# Antibody mutations against a SnoaL-like domain

The target was a SnoaL-like domain-containing protein from a Nitrososphaerota archaeon.

Target sequence: MRVQEEERQKILSRVMAVPEAISMKNKSRILKMYDSFNPKFSSFEDVPDYSLVDGSRFRRFIEELSEIKSASIDRQKVRLDFLAKDVALVTGVDDWRIETRGRVSKGRSRFTIIFWRRGTWKVIHEHFTRIPRQKDG

Starting antibody Fv: VH: EVQLQESGPSLVKPSQTLSLTCSVTGDSMTGVNWNWIRKFPGNKLEYMGYIDEKGTTYYSPSLKSRISITRDTSKNQHYLQLNSVTSEDTATYYCASTQDDLEGAMEYWGQGTTLTVSS VL: DIVMTQSHKFMSTSVGHRVSITCKASQDVRKYLAWYQQKPGQSPKLLIYWANIRKTGVPDRFTGSGSGTDFTLTISNVQSEDLADYFCQQSFTEPYTFGGGTKLEIK

Folding the sequences together gives this model.
Amino acid sequence: MRVQEEERQKILSRVMAVPEAISMKNKSRILKMYDSFNPKFSSFEDVPDYSLVDGSRFRRFIEELSEIKSASIDRQKVRLDFLAKDVALVTGVDDWRIETRGRVSKGRSRFTIIFWRRGTWKVIHEHFTRIPRQKDG
Amino acid sequence: EVQLQESGPSLVKPSQTLSLTCSVTGDSMTGVNWNWIRKFPGNKLEYMGYIDEKGTTYYSPSLKSRISITRDTSKNQHYLQLNSVTSEDTATYYCASTQDDLEGAMEYWGQGTTLTVSS
Amino acid sequence: DIVMTQSHKFMSTSVGHRVSITCKASQDVRKYLAWYQQKPGQSPKLLIYWANIRKTGVPDRFTGSGSGTDFTLTISNVQSEDLADYFCQQSFTEPYTFGGGTKLEIK
Repeated sequence: MRVQEEERQKILSRVMAVPEAISMKNKSRILKMYDSFNPKFSSFEDVPDYSLVDGSRFRRFIEELSEIKSASIDRQKVRLDFLAKDVALVTGVDDWRIETRGRVSKGRSRFTIIFWRRGTWKVIHEHFTRIPRQKDG
Repeated sequence: EVQLQESGPSLVKPSQTLSLTCSVTGDSMTGVNWNWIRKFPGNKLEYMGYIDEKGTTYYSPSLKSRISITRDTSKNQHYLQLNSVTSEDTATYYCASTQDDLEGAMEYWGQGTTLTVSS
Repeated sequence: DIVMTQSHKFMSTSVGHRVSITCKASQDVRKYLAWYQQKPGQSPKLLIYWANIRKTGVPDRFTGSGSGTDFTLTISNVQSEDLADYFCQQSFTEPYTFGGGTKLEIK
């Protein structure tokens, strides 16, 4: 592999650090991992209205983390492929549980994350899609 | 590569202010925290604080009333001031850098400068 | 503050042997754990971060493992140049804190 093993491990550590930072509501740590001030940044979040989210909207979502009581995310089946020396594609599956004001929501989502190295590796795009439950209406 | 070098006095009297300089040379890096750490004679390392690219500082609570970290970006220098020193501040002082993709680990360290507080 | 404990202040070994240095955190630090080597007369050198990521240039005989509260630095095939103090450091919560160090002596 032409990319150093350390670069692969850096991306994997960031992929795993995001769920942990969300559970801690550590907004500043989350935002340092996302290139959200880059005009090319975009995201499809698994929330209504499912529109493409730009960097400023994404930063508002992160500010709203204080509104939840707790979150846990079990990130699994992570696969990393380098598309270029400074571009990586990451895929996987999240099992998640979010508690707000006495309500618990849980689900399973697949994700696609693109990292772009502009100095350091940051997320430039991510896409979350809910995996439907077979009996869920 | 980044290189860091501490400089300052090797001896300071009690109640005085310790002032140290960290000089940075080499490649420019983004997303960097410039940290100060000290090592006491008993081999114990203590994190003191940092200043980031935006000039935002963090100070360890045990030192918060006495510490100041500042910078001069035109000189690529960062400064540590520690007020009202006592013999308990005798230590080797290091500056060190953290880039944001190392998750708080300190990649580059200066050589260290030993400071003795003695009457 | 999170207390980082390295239970052995001194360890002695011989060239070619394997040694394991442990570090215990007073609370869960996930994988926000780094290992440093400090040779006599030198400043600390980062060996491992994120519990198990080896810095480029560090020999592969150095391996980090663990998560949560219990962490291990393993040095296989110890070499004479591995004579050093070894420190763990957590970065989960500020202030960052260091273990008390383990001095590895080579016979």

All structures and outcomes here came from computation, and no affinity was measured.

## CDR-H3 and CDR-L2

Trial 1 combined H:E103D and L:I53H (H: heavy chain, L: light chain, target residues unprefixed, each chain numbered sequentially). The change seemed to hurt predicted binding badly. In the starting template, H:E103 of CDR-H3 formed a salt bridge with R14, and L:I53 of CDR-L2 rested against Q9. The mutant could not be placed reliably on the target. A shorter acid might have fallen short of R14, or histidine might have fitted poorly beside Q9.

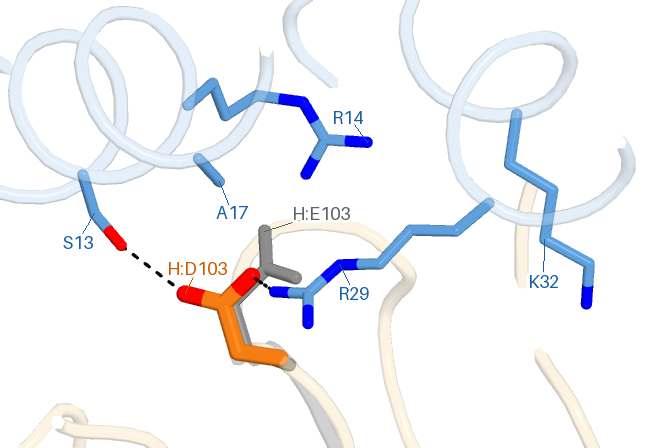
H:E103D near R14, R29 and K32, with the old side chain in gray, the new one in orange and target residues in blue. Throughout, dashed lines are the polar contacts of just the one model drawn; the text counts only contacts that most of the models share.

In trial 2 it was H:Q99N and L:I53Q that were evaluated, and the result was predicted to bind far more loosely than the template. H:Q99 had lain against T120 in a target loop, and L:I53 against Q9. No dependable complex emerged, so the shortening of one side chain could not be separated from the added polarity of the other.

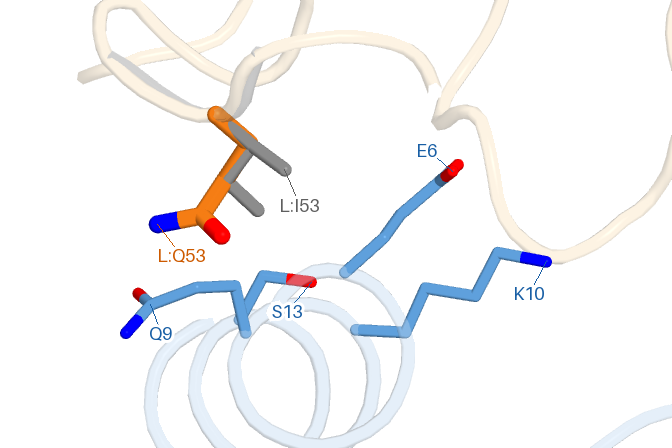
L:I53Q, laid onto the earlier design's pose, beside E6, Q9, K10 and S13.

## The heavy-chain loops and CDR-L1

Trial 3, the H:M29I and H:T98S mutant, was classed as enhancing predicted affinity and became the template. Neither position, in CDR-H1 and CDR-H3 respectively, touched the target consistently before or after. Elsewhere, L:K55 gained packing against E6. A shift in loop shape was possible, but direct contacts did not explain the gain.

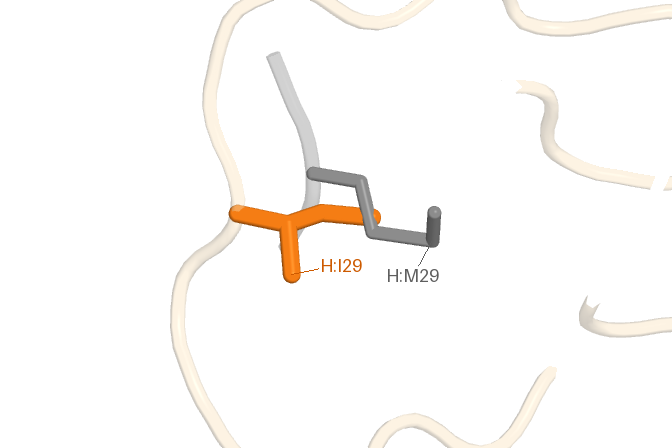
H:M29I, with no target residue close enough to draw.

The L:Y32P change in trial 4 appeared to do great harm to modelled binding. This CDR-L1 tyrosine had leaned on R29, and the mutant found no credible binding position. Proline removed the aromatic face that suits an arginine and may also have distorted the loop.

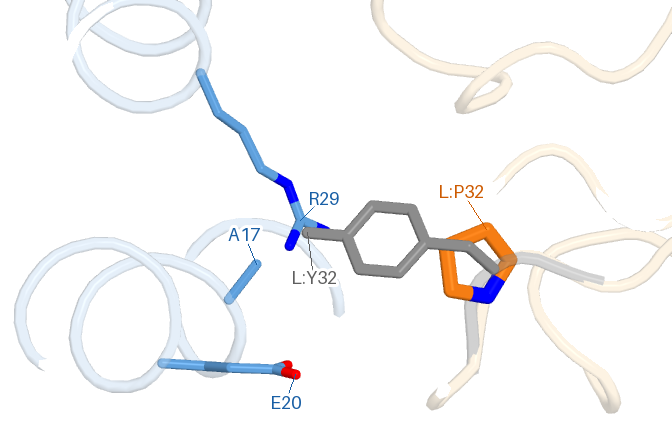
L:Y32P beside A17, E20 and R29.

## Around E6 and K10

Trial 5 evaluated H:D101E with L:Y49E, giving a far looser predicted binder than the template. H:D101 had formed a salt bridge with K10 and packed against K10 and T120. The framework residue L:Y49 had hydrogen-bonded to E6 while lying against E6 and K10. The new complex was too uncertain to read. Replacing a ring with an acid beside E6 plausibly caused repulsion, though the longer H:E101 could also have contributed.

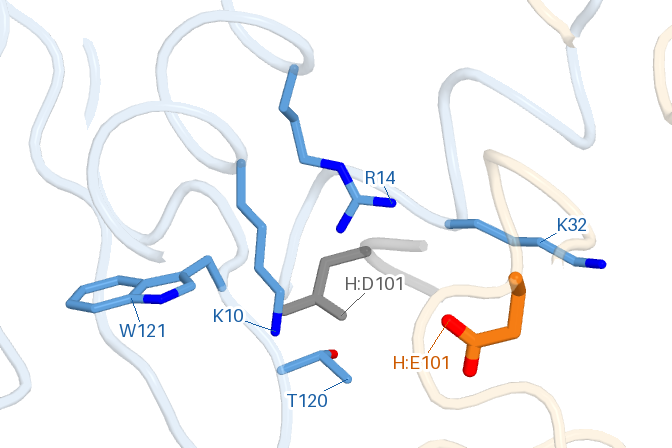
H:D101E, laid onto the earlier design's pose, near K10, T120 and W121.

For trial 6, the mutant was L:Y49M, and the computed classification was strongly affinity-reducing. With no trustworthy placement, its new contacts were unknown. Methionine kept hydrophobic bulk without adding charge, which suggested that the site needed tyrosine's flat ring, its hydroxyl for E6, or both.

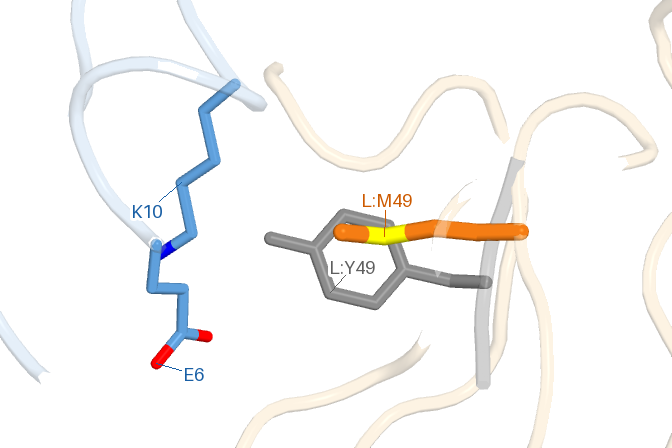
L:Y49M beside E6 and K10.

## CDR-L1 and the interface rim

The L:Y32W change in trial 7 seemed to help predicted binding and was carried forward. Where tyrosine had packed only against R29, tryptophan also reached A17, E20 and M24. Its larger ring probably covered this helical surface better, consistent with the loss seen when proline removed the aromatic group.

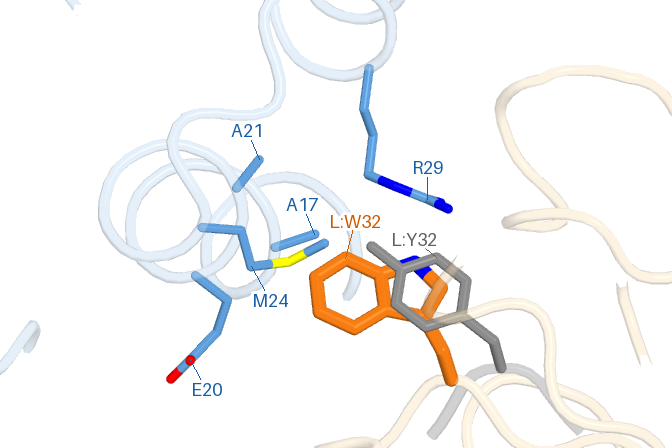
L:Y32W among A17, E20, A21, M24 and R29.

In trial 8 it was H:E53D and L:N52T that were assessed, and the result was expected to bind about as tightly as the template. These CDR-H2 and CDR-L2 positions made no lasting target contact in either form, which probably explained their tolerance of modest changes. The template was kept.

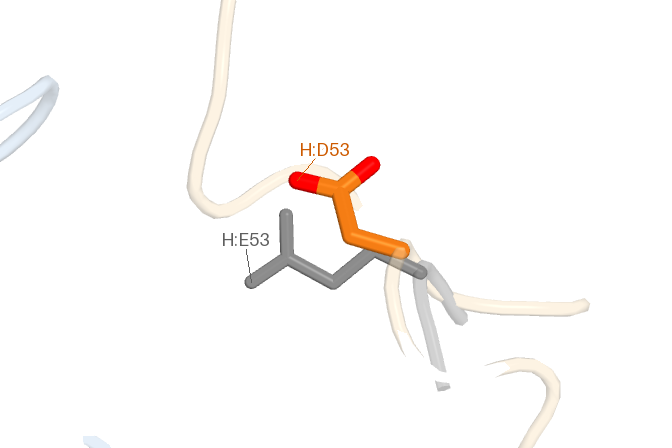
H:E53D, with no target residue near enough to show.

## Charged positions in CDR-H3, CDR-L1 and CDR-H1

Trial 9, the H:D100H and H:D101L mutant, was classed as sharply reducing predicted affinity. In the template, H:D100 formed salt bridges with R14 and K122, a backbone hydrogen bond to R14, and a hydrogen bond to T120. H:D101, although near the like-charged E7, paired with K10 and hydrogen-bonded to the backbone of W121. The mutant had no convincing docked structure, probably because this basic patch had lost two acidic partners.

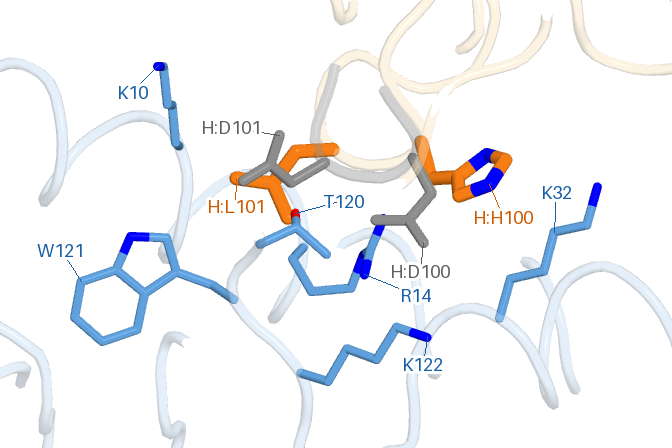
H:D100H and H:D101L near K10, R14, T120, W121 and K122.

The L:K31S change in trial 10 seemed to hurt computed binding. Neither lysine nor serine at this CDR-L1 position held a steady target contact. A salt bridge between H:E103 and R29 disappeared elsewhere, hinting at an indirect effect, but the cause remained unclear.

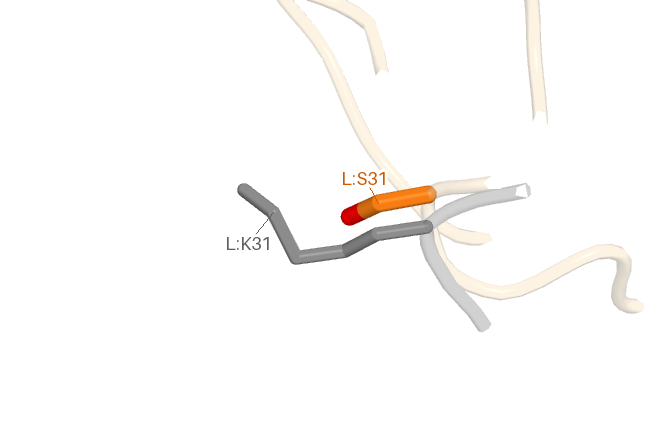
L:K31S, with no target residue within drawing range.

Trial 11 evaluated H:D100E with H:D101Q, and the resulting antibody was predicted to bind far more loosely than the template. H:E100 kept the K122 salt bridge and the backbone hydrogen bond to R14, and now touched K32, but lost the R14 salt bridge and the T120 contacts. H:Q101 still lay against K10 and T120, without the salt bridge or the bond to W121.

The light chain also lost the L:Y49 hydrogen bond to E6, along with packing of L:W32 against A17 and L:K55 against E6. Similar polar side chains thus seemed unable to replace the aspartate pair, although the effects of length and charge were not separated.

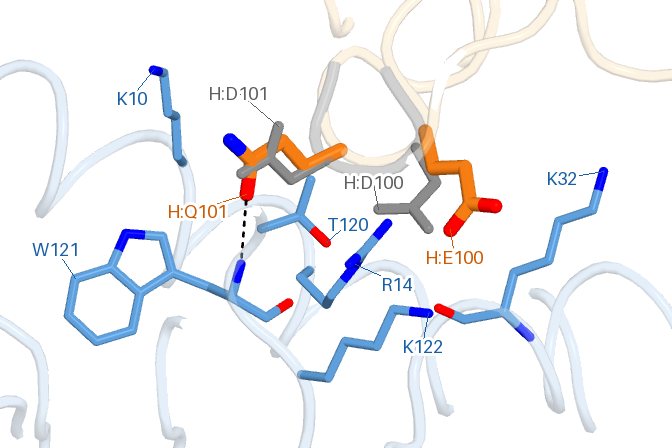
H:D100E and H:D101Q near K10, R14, K32, T120 and K122.

For trial 12, the mutant carried H:N33D and L:R30K, and the computed classification was affinity-enhancing, so both entered the template. H:N33 in CDR-H1 had only grazed K32, whereas aspartate formed a salt bridge with it. L:K30 in CDR-L1 kept arginine's packing and salt bridge with E20 but dropped its hydrogen bond to S23. The new charge pair was a plausible source of the gain, though neither mutation was tested alone. The bridge from H:E103 to R29 vanished here too, so its loss was not necessarily damaging.

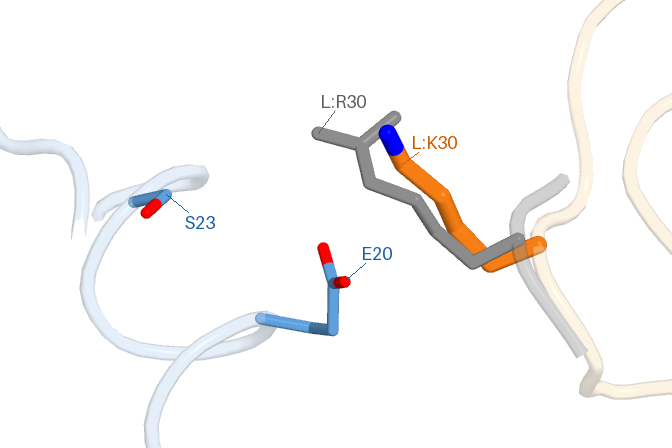
L:R30K beside E20 and S23.

## The target's loops and Q9

The H:Q99S change in trial 13 appeared to weaken predicted binding. Glutamine had packed against T120, which serine scarcely reached. H:D100 also lost its T120 packing, H:D101 its K10 salt bridge, and L:W32 its M24 contact, while H:E107 came near the like-charged E6. New packing of H:D101 against W121 and H:L102 against K10 apparently did not compensate. The longer glutamine may have helped seat CDR-H3, a reading compatible with the asparagine variant in trial 2.

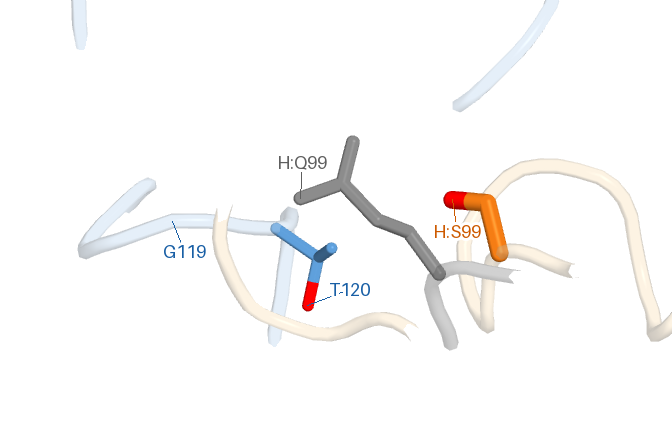
H:Q99S beside G119 and T120.

In trial 14 it was H:K54F and L:I53N that were tested, yielding a far looser modelled binder than the template. H:K54 in CDR-H2 had just brushed F37, and L:I53 had rested against Q9. The mutant's placement was unreliable. All three more polar replacements of L:I53 had accompanied large losses, suggesting a preference for nonpolar packing, but each came with another mutation.

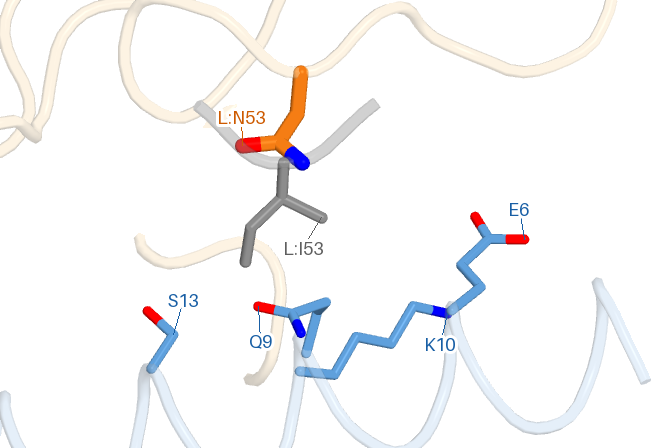
L:I53N beside E6, Q9, K10 and S13.

## CDR-L2 and CDR-L3

Trial 15, the L:R54E and L:F92Y mutant, was classed as enhancing predicted affinity and became the template. The CDR-L2 position L:54 only skimmed E6 with either charge. In CDR-L3, L:Y92 kept phenylalanine's packing against M24 and its backbone hydrogen bond to R29, while L:W32 lost its M24 contact. These contacts did not account for the improvement.

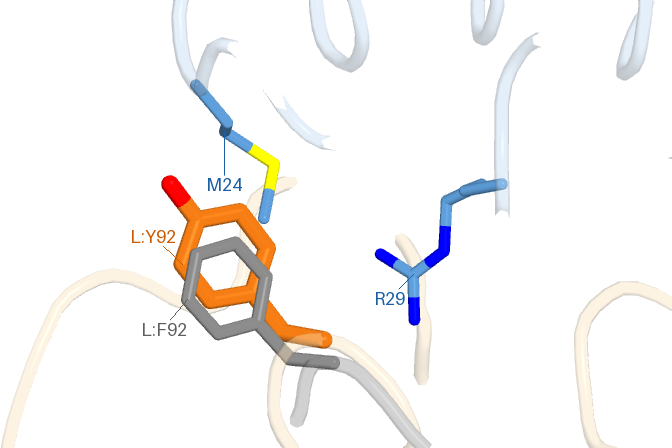
L:F92Y beside M24 and R29.

## The whole interface

The best design carried H:M29I, H:N33D, H:T98S, L:R30K, L:Y32W, L:R54E and L:F92Y. It was predicted to bind far better than the start, with a confidently modelled interface.

Final sequence: VH: EVQLQESGPSLVKPSQTLSLTCSVTGDSITGVDWNWIRKFPGNKLEYMGYIDEKGTTYYSPSLKSRISITRDTSKNQHYLQLNSVTSEDTATYYCASSQDDLEGAMEYWGQGTTLTVSS VL: DIVMTQSHKFMSTSVGHRVSITCKASQDVKKWLAWYQQKPGQSPKLLIYWANIEKTGVPDRFTGSGSGTDFTLTISNVQSEDLADYFCQQSYTEPYTFGGGTKLEIK

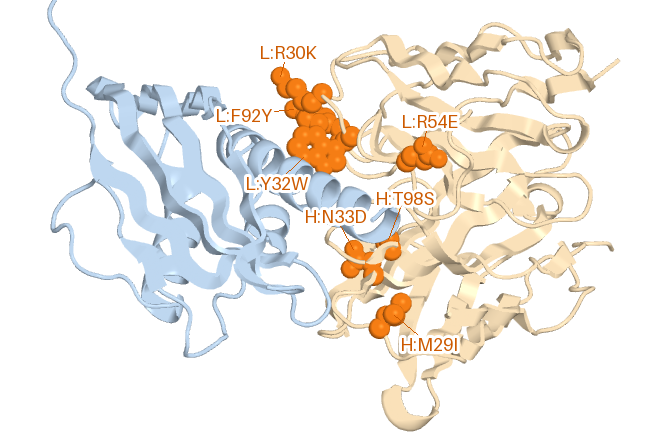
The final complex, with the target in pale blue, the binder in pale orange and side chains that differ from the start as orange spheres.

The predictions favored heavy-chain acids facing the target's basic residues: H:D100 at R14 and K122, H:D101 at K10, H:E103 at R14, and H:D33 at K32, with H:Q99 long enough to reach T120. On the light chain they favored aromatics against the helices, most clearly L:W32 over A17, E20 and R29, and L:Y49 at E6. L:W50 at S13 and A17, L:Y92 at M24, L:K30 at E20, and the polar contacts of L:K55 and L:T56 with E6 also belonged to this interface, though their separate contributions were untested.

The predictions argued against removing the rings at L:32 or L:49, shortening H:Q99, or replacing L:K31 with serine. On evidence from paired mutations only, they also disfavored altering the CDR-H3 acids or putting a polar side chain in place of L:I53.